# Side chains at the interface of a minibinder and a glyoxalase-family protein

The target is a glyoxalase/fosfomycin resistance/dioxygenase domain-containing protein from Flavobacteriales: MKTQFHLALPCISISKTHAFYKDILGAQIGRSAVKWVDVNLFDHQITFTECGPFKFESQSYNFNGDILPSFHFGVILQKVEWDKMLDRLNSKNTPIVAQIKFLESKIGEHHSFFIKDPNNYTVEFKCFNTSSEVFKS

The starting design is a 78-residue minibinder: SMGDAEIAELLELARESKDAAVDRAEEMTKAQVDALAKYAGSDELREAVEVLQNSKDPETREFQREQIKALLKEILNQ

In silico complex, binder last:
Amino acid sequence: MKTQFHLALPCISISKTHAFYKDILGAQIGRSAVKWVDVNLFDHQITFTECGPFKFESQSYNFNGDILPSFHFGVILQKVEWDKMLDRLNSKNTPIVAQIKFLESKIGEHHSFFIKDPNNYTVEFKCFNTSSEVFKS
Amino acid sequence: SMGDAEIAELLELARESKDAAVDRAEEMTKAQVDALAKYAGSDELREAVEVLQNSKDPETREFQREQIKALLKEILNQ
């Protein structure tokens, strides 16, 4: 068994969060209870727990002219999977909050698109032109 | 209010069959769902019914039906 990433986050609603990750993103759902759910996002576990109402916000920052939220999470996908996810989201009319090319024509060039989940968390799907360059400069 | 009699009918149905109560809840209007959620003090019940009403994915629908049954059971046990 390979080491997997785990993230635990609060959510405003188990029902809305489940529907978003299952119906919109096509993620598989693991164990669950009335107040928590495990989401399998490309073999990484995200546990959402409902602990009462909140309104999530994070400060944005400017990166070479693009406004990005300081908090976001996501996955680095191979090109085929990245294209499939983008096509899926477009076919469901899910708003793409931003789609950005980073380090154009440089080592580490990659593309990302960003969406919002029901908790106002930003989810990023990233794809490198050359997969060996994820950590290169 | 229009919601009180319908809420009472739903809860009585849920005592007999939670599956039947969920089937009834799926047919409720937004106003009826809002009244049910307010009566129950449960935004989660509102959210689950609304997701069920708008989802075509069989696994999501099954999840939401079970969520609604669990929430109705809590209401009946109070």

The site centres on a target helix carrying Ile14, Ser15, Lys16, His18, Ala19, Lys22 and Asp23, with Ser13 just before it. Alongside lie Ser32 and Ala33 in a strand, and Val34, Lys35 and Glu50 in loops. The binder meets this largely polar surface with its fourth and fifth helices and the loop between them.

All structures here are computer models, and the effects on binding are predictions drawn from them, not measurements. Each design is compared with its parent, the best design up to that point.

## 1. Thr60Trp

Thr60, on the binder's fifth helix, rests against the target's His18 and Asp23 and hydrogen-bonds to the latter. With tryptophan here, predicted binding is far weaker, and the binder cannot be placed reliably. A broad, rigid indole probably fits poorly against the target helix, and the threonine hydroxyl is lost as well.

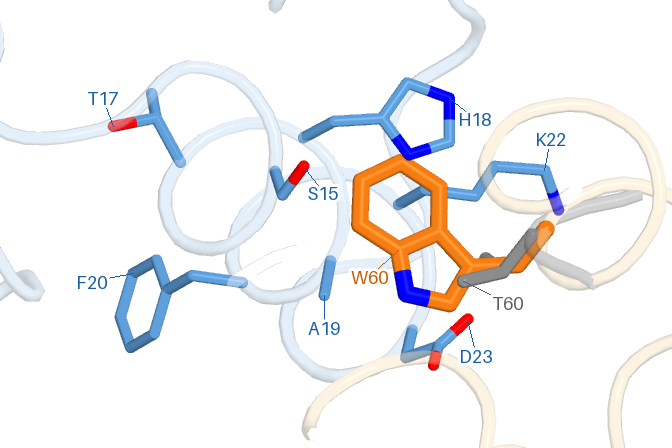
Thr60Trp laid onto the parent's pose, with the old side chain gray, the new one orange, and target residues including His18, Ala19 and Asp23 blue. These views use one predicted model apiece and draw its polar contacts as dashes; a bond that most other predictions lack is treated as absent in the text.

## 2. Val51Asp

This mutation puts an acid on the fourth helix, where Val51 lies against the target's Ser15 and Ala19. It is predicted to be severely damaging. No dependable model of the complex emerges, but a likely cost is stripping water from a carboxylate at a spot suited to nonpolar packing.

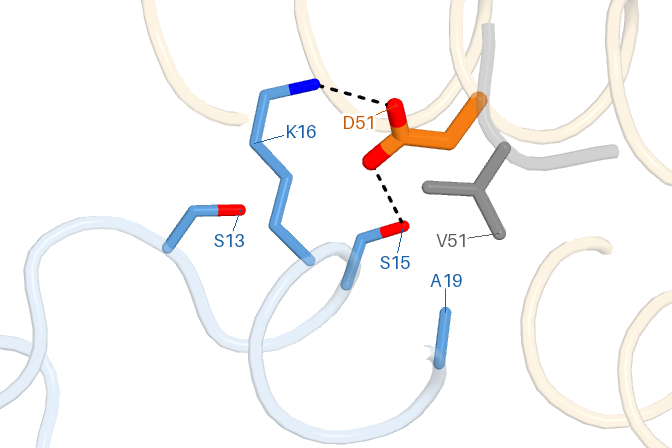
Val51Asp beside target residues Ser13, Ser15, Lys16 and Ala19.

## 3. Phe63Gly

The ring of Phe63 reaches from the fifth helix to the target's Ile14, His18 and Ser32. Replacing it with glycine greatly reduces predicted binding and leaves the binder's position uncertain. Glycine removes all that side-chain packing and also tends to destabilize helices, so both effects may contribute.

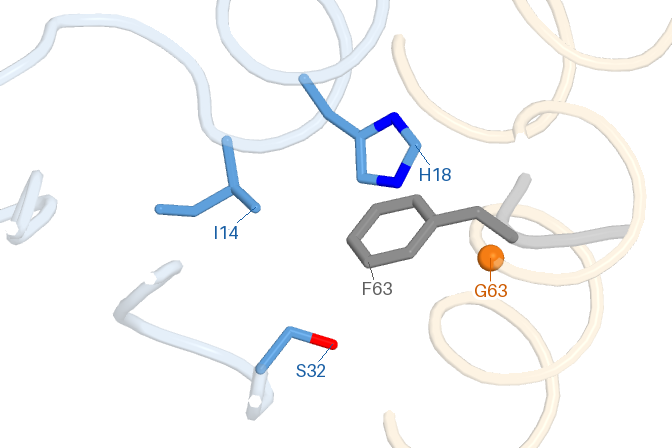
Phe63Gly with the target's Ile14, His18 and Ser32.

## 4. Asp57Tyr

Asp57, in the binder's loop, forms a salt bridge with the target's Lys22 but also sits near the like charge of Asp23. Predicted binding is essentially unchanged by tyrosine, and the parent stays.

The new side chain leans on Asp23 and hydrogen-bonds to the target's Lys92. Those gains may simply offset the losses: the salt bridge goes, binder Ser55 gives up its hydrogen bond to Asp23, and Val51 leaves the target's Ala19.

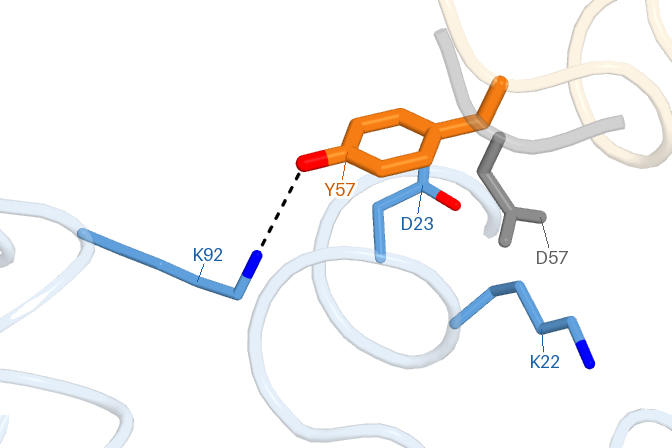
Asp57Tyr among target residues Lys22, Asp23 and Lys92.

## 5. Ala48Tyr

Ala48 on the fourth helix only grazes the target's Ser15. The tyrosine variant comes out behind in the prediction. There is no trustworthy arrangement of the two chains to inspect, though the ring may well need more room than this position offers.

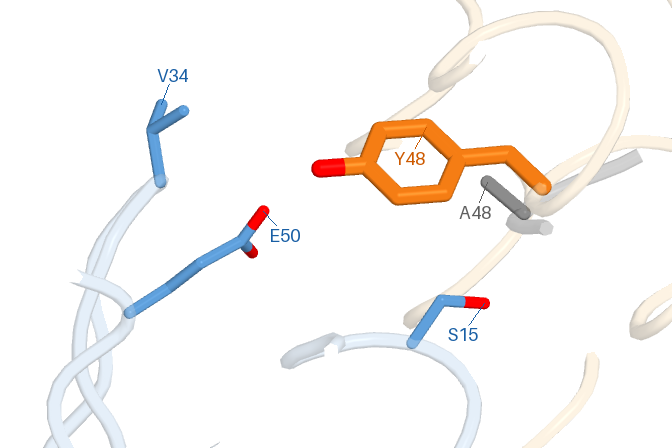
Ala48Tyr with target residues Ser15, Val34 and Glu50.

## 6. Gln67Tyr

Gln67, on the fifth helix, hydrogen-bonds to the backbone of the target's Val34. Tyrosine is predicted to be tolerated, with no clear gain, and is not kept.

Its ring contacts the target's Ile14, Ser15 and Val34. Elsewhere, binder Glu47 gains a hydrogen bond to Ser13 while binder Val51 loses touch with Ser15. The added contacts appear to be worth about as much as those surrendered.

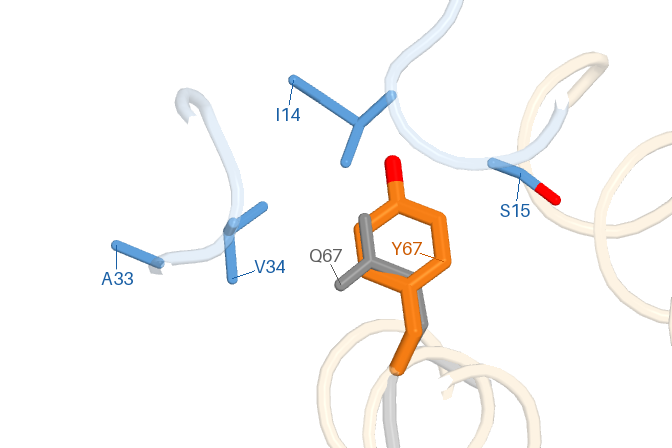
Gln67Tyr near the target's Ile14, Ser15, Ala33 and Val34.

## 7. Ala48Gln/Val51Asn

Two fourth-helix residues become amides: Ala48, at the edge of the target's Ser15, and Val51, which covers Ser15 and Ala19. Together they are predicted to weaken binding sharply, and the model finds no reliable placement. Crowding at 48 and lost nonpolar packing at 51 are both plausible, but this design cannot separate them.

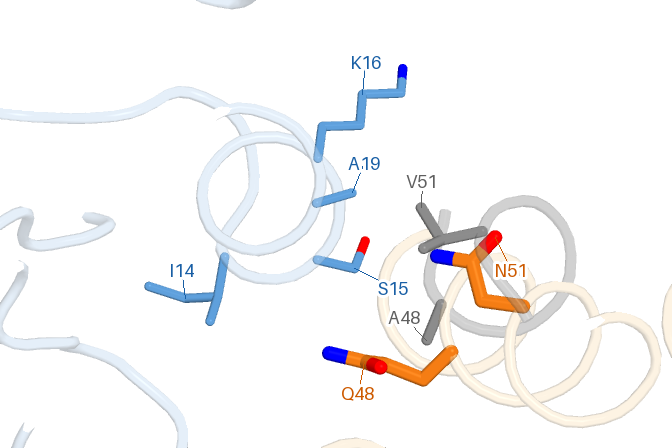
Ala48Gln/Val51Asn facing target residues Ile14, Ser15, Lys16 and Ala19.

## 8. Glu47Gln

Glu47 on the fourth helix lies along the target's Lys16 and forms a salt bridge with it. Swapping the acid for its amide leaves predicted binding about the same, so the parent is retained. Gln47 still lies against the lysine, suggesting that the charge pair, as glutamate makes it, adds little.

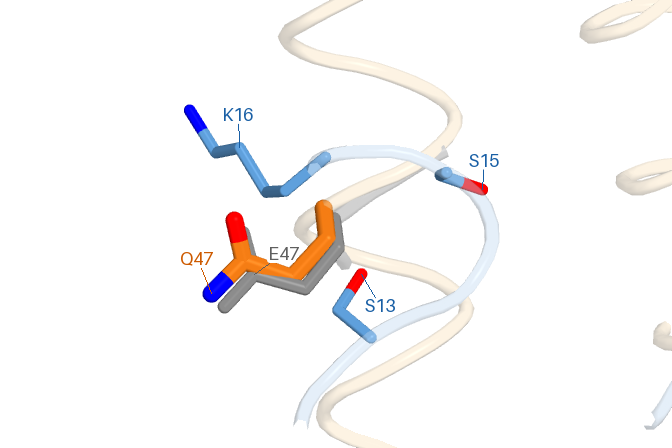
Glu47Gln with the target's Ser13, Ser15 and Lys16.

## 9. Glu47Asp

The same glutamate, paired with the target's Lys16, is now shortened by one methylene. Predicted binding is stronger, and this design becomes the parent.

Asp47 keeps both the packing and the salt bridge with Lys16 and adds a hydrogen bond to the target's Ser13, against which binder Glu44 now also settles. The shorter side chain probably holds its carboxylate where it can serve both partners, with less flexibility to lose on binding.

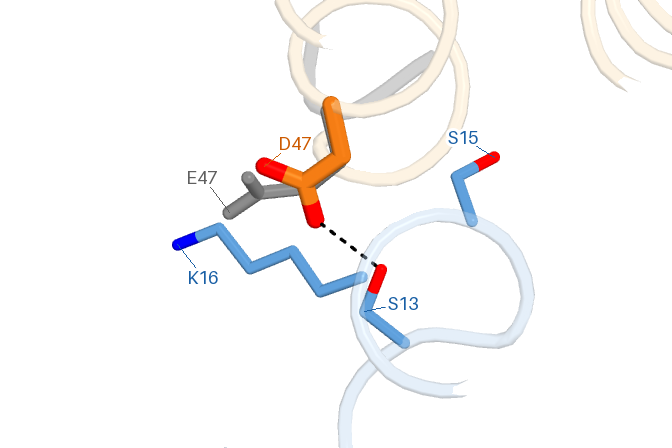
Glu47Asp with the target's Ser13, Ser15 and Lys16.

## 10. Glu59Arg

Glu59, early in the fifth helix, touches the target's Lys22 and pairs with its charge. Reversing the binder's charge here is predicted to be damaging. Arg59 still contacts the lysine, but the salt bridge is gone, and two neighbouring positive groups presumably repel.

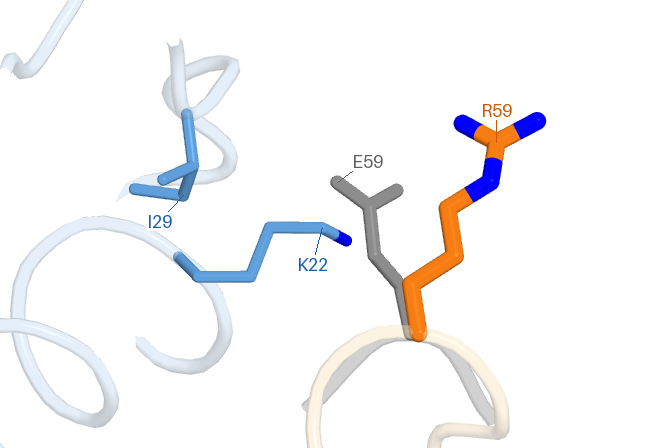
Glu59Arg beside target residues Lys22 and Ile29.

## 11. Phe63Ile

In the current parent, Phe63 contacts the target's Ile14, His18, Ser32 and Val37. With isoleucine, the design falls far behind in the prediction.

Ile63 reaches only His18. Binder Glu44 and Gln64 also lose hydrogen bonds to the target backbone, and new contacts, including a salt bridge from Glu44 to the target's Lys35, do not compensate. Taken with the glycine result, this suggests that the position needs the reach and flat face of a ring as well as hydrophobicity.

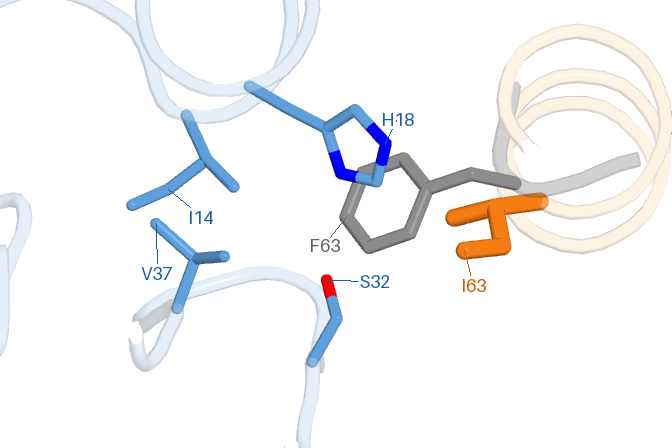
Phe63Ile among the target's Ile14, His18, Ser32 and Val37.

## 12. Glu74Gln

Glu74, near the end of the fifth helix, makes only glancing contact with the target's Val34. Neutralizing it makes no real difference to predicted binding, and the mutation is not carried forward. Gln74 is just as peripheral, which probably explains the indifference.

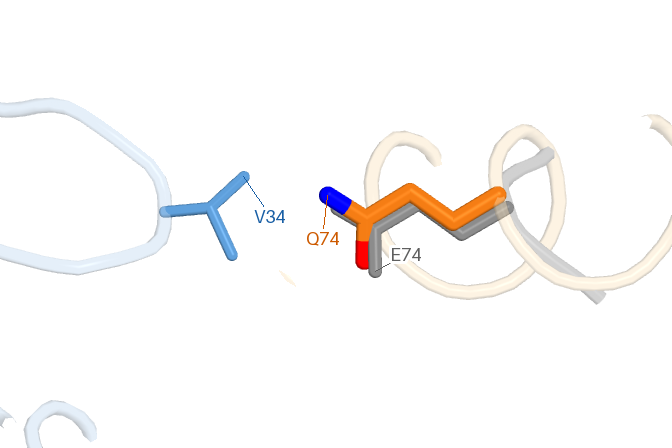
Glu74Gln and the target's Val34.

## 13. Ala48Asn

Here the binder's Ala48, scarcely in contact with the target's Ser15, becomes a small amide. Predicted binding is reduced.

Asn48 does hydrogen-bond to Ser15, as does the backbone of binder Asp47. However, Glu44 loses its hold on the target's Ser13 and Ile14, and Thr60 comes away from the target's His18. Accommodating the larger residue seems to cost more than the new bonds return.

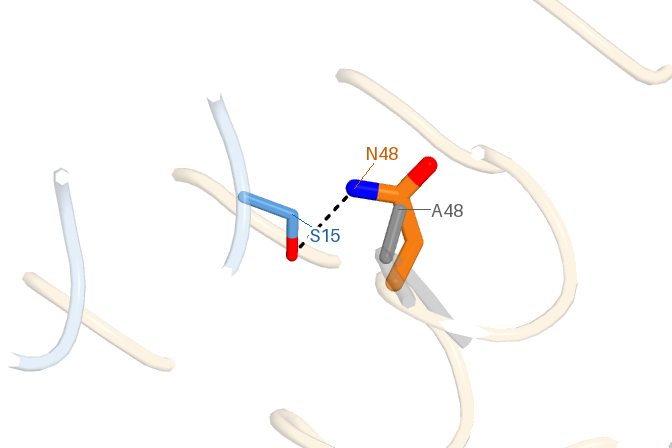
Ala48Asn next to the target's Ser15.

## 14. Thr60Arg

Arginine replaces the threonine that contacts the target's His18 and hydrogen-bonds to Asp23. The two designs come out level in the prediction, and threonine stays.

Arg60 forms a salt bridge with Asp23, hydrogen-bonds to the side chain and backbone of His18, and lies over Ala19. Against that, binder Val51 loses its packing on Ser15 and Ala19, and binder Ser55 its bond to Asp23. Unlike tryptophan, a flexible polar chain can apparently fit here, though at its neighbours' expense.

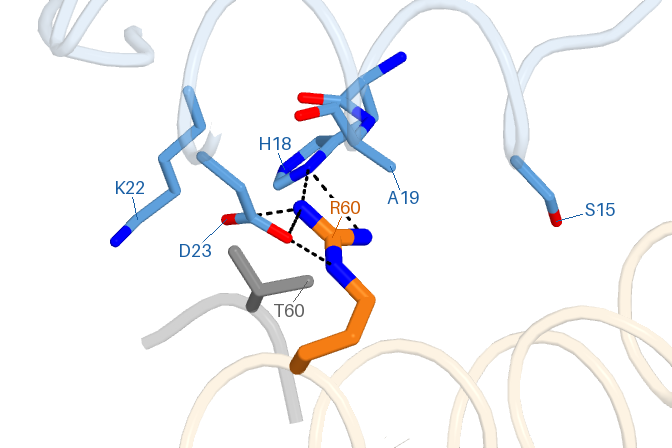
Thr60Arg with target residues including His18, Ala19 and Asp23.

## 15. Glu44Met/Glu66Arg

Glu44 on the fourth helix touches the target's Ser13 and hydrogen-bonds to the backbone of Ile14, while Glu66 on the fifth has no consistent partner on the target. The double mutation is predicted to strengthen binding, and both changes pass into the new parent.

Met44 lies against the target's Val34, Lys35 and Glu50, and binder Val51 gains contact with Lys16. Arg66 makes no lasting contact. Methionine packing against the nonpolar parts of those loop residues is the more visible explanation, but the pair also makes the binder less negative, and neither mutation is tested alone.

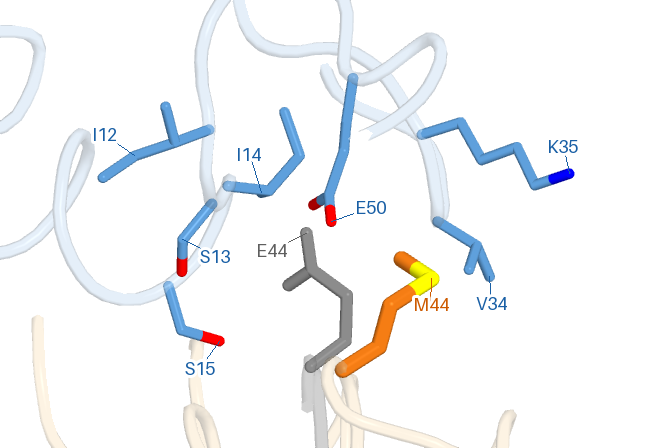
Glu44Met with target residues including Ser13, Ile14, Val34, Lys35 and Glu50.

## 16. Gln67Val

Valine removes the binder amide that hydrogen-bonds to the backbone of the target's Val34. Predicted binding is improved, making this the next parent.

Val67 now nestles against Val34, and binder Phe63 extends its contact to the target's Ala33, although Met44 leaves Val34 and Thr60 leaves His18. A compact nonpolar group may suit this patch and let the nearby phenylalanine seat better. The bulkier tyrosine also reaches Val34 without a predicted gain, albeit in a different parent.

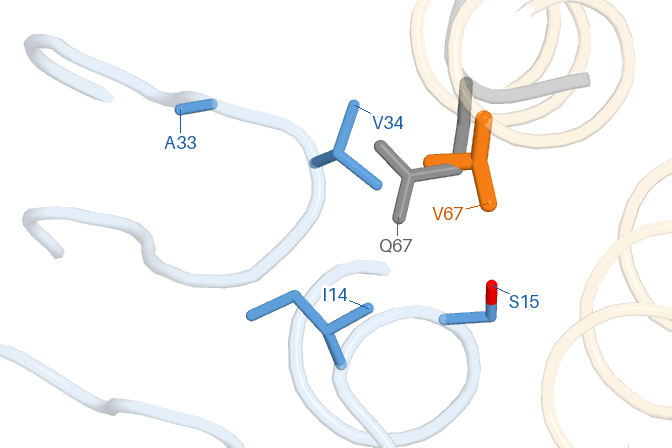
Gln67Val near the target's Ile14, Ser15, Ala33 and Val34.

## 17. Glu59Val/Val67Ala

In this parent, Glu59 rests on the target's Lys22 and Val67 on its Val34. Changing both is predicted to be highly damaging, and no convincing complex results. The first mutation removes an acid beside a lysine and the second trims a hydrophobic contact, so either or both could be responsible.

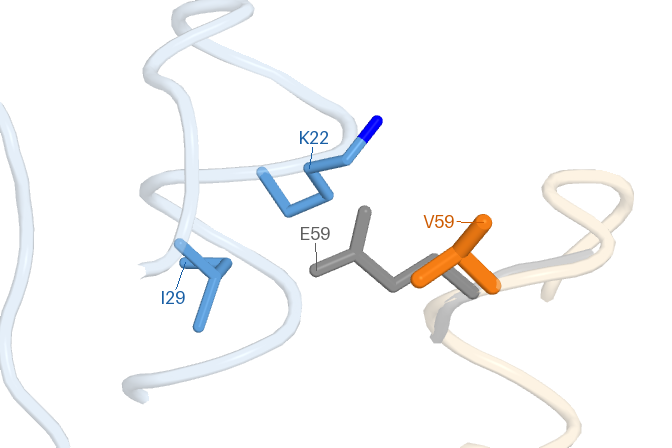
Glu59Val laid onto the parent's pose, with target residues Lys22 and Ile29.

## 18. Ala48Ile

A branched hydrophobic residue takes the place of Ala48, which just brushes the target's Ser15. Predicted binding is much weaker.

Ile48 makes hardly any contact itself. Binder Met44 shifts from the target's Lys35 and Glu50 to Val34, and Val51 loses the target's Lys16. As with tyrosine and asparagine, extra bulk may disturb how the fourth helix sits, though these contacts do not fully explain so large a drop.

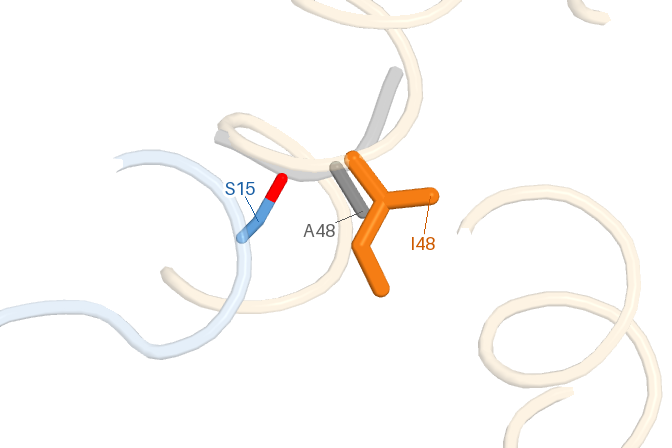
Ala48Ile next to the target's Ser15.

## The best design and what the target favors

Design 16 is the best overall, carrying Glu44Met/Glu47Asp/Glu66Arg/Gln67Val: SMGDAEIAELLELARESKDAAVDRAEEMTKAQVDALAKYAGSDMLRDAVEVLQNSKDPETREFQRRVIKALLKEILNQ

Its predicted binding is far stronger than that of the starting design, and its interface is modelled with confidence.

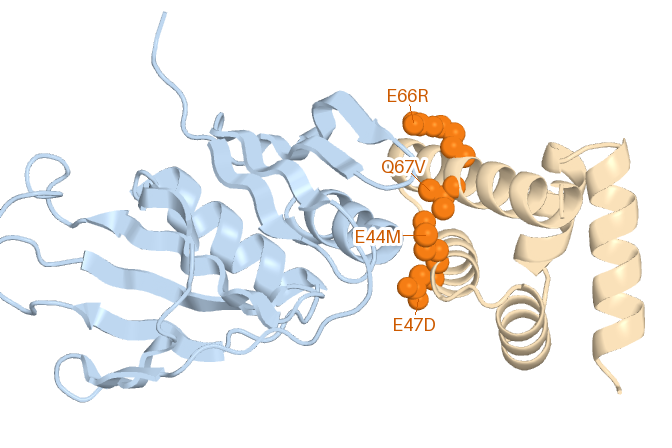
The final complex, with the target pale blue, the binder pale orange and the side chains that differ from the start as orange spheres.

The predictions favor an interface built on an aromatic ring at binder position 63, spanning the target's Ile14, His18, Ser32 and Ala33, and a nonpolar valine at 51 over Ser15, Lys16 and Ala19. They also favor a compact hydrophobic residue at 67 against Val34. Methionine at 44, against Lys35 and Glu50, is supported only in combination with arginine at 66.

Among polar residues, the preference is for a short acid at 47, linking the target's Ser13 and Lys16, and for glutamate over arginine at 59, beside Lys22. Position 60 accepts threonine or arginine, both able to engage the target's Asp23. Binder Ser55 and Gln64 hydrogen-bond to Asp23 and Ser15 respectively, but neither is varied, while 57 and 74 each tolerate the one substitution tried.

The predictions argue against removing the ring at 63, placing an acid at 51, putting a positive charge at 59 or forcing tryptophan into 60. They also favor leaving alanine at 48: it makes almost no contact, yet every larger residue tried there, polar or nonpolar, comes with weaker predicted binding.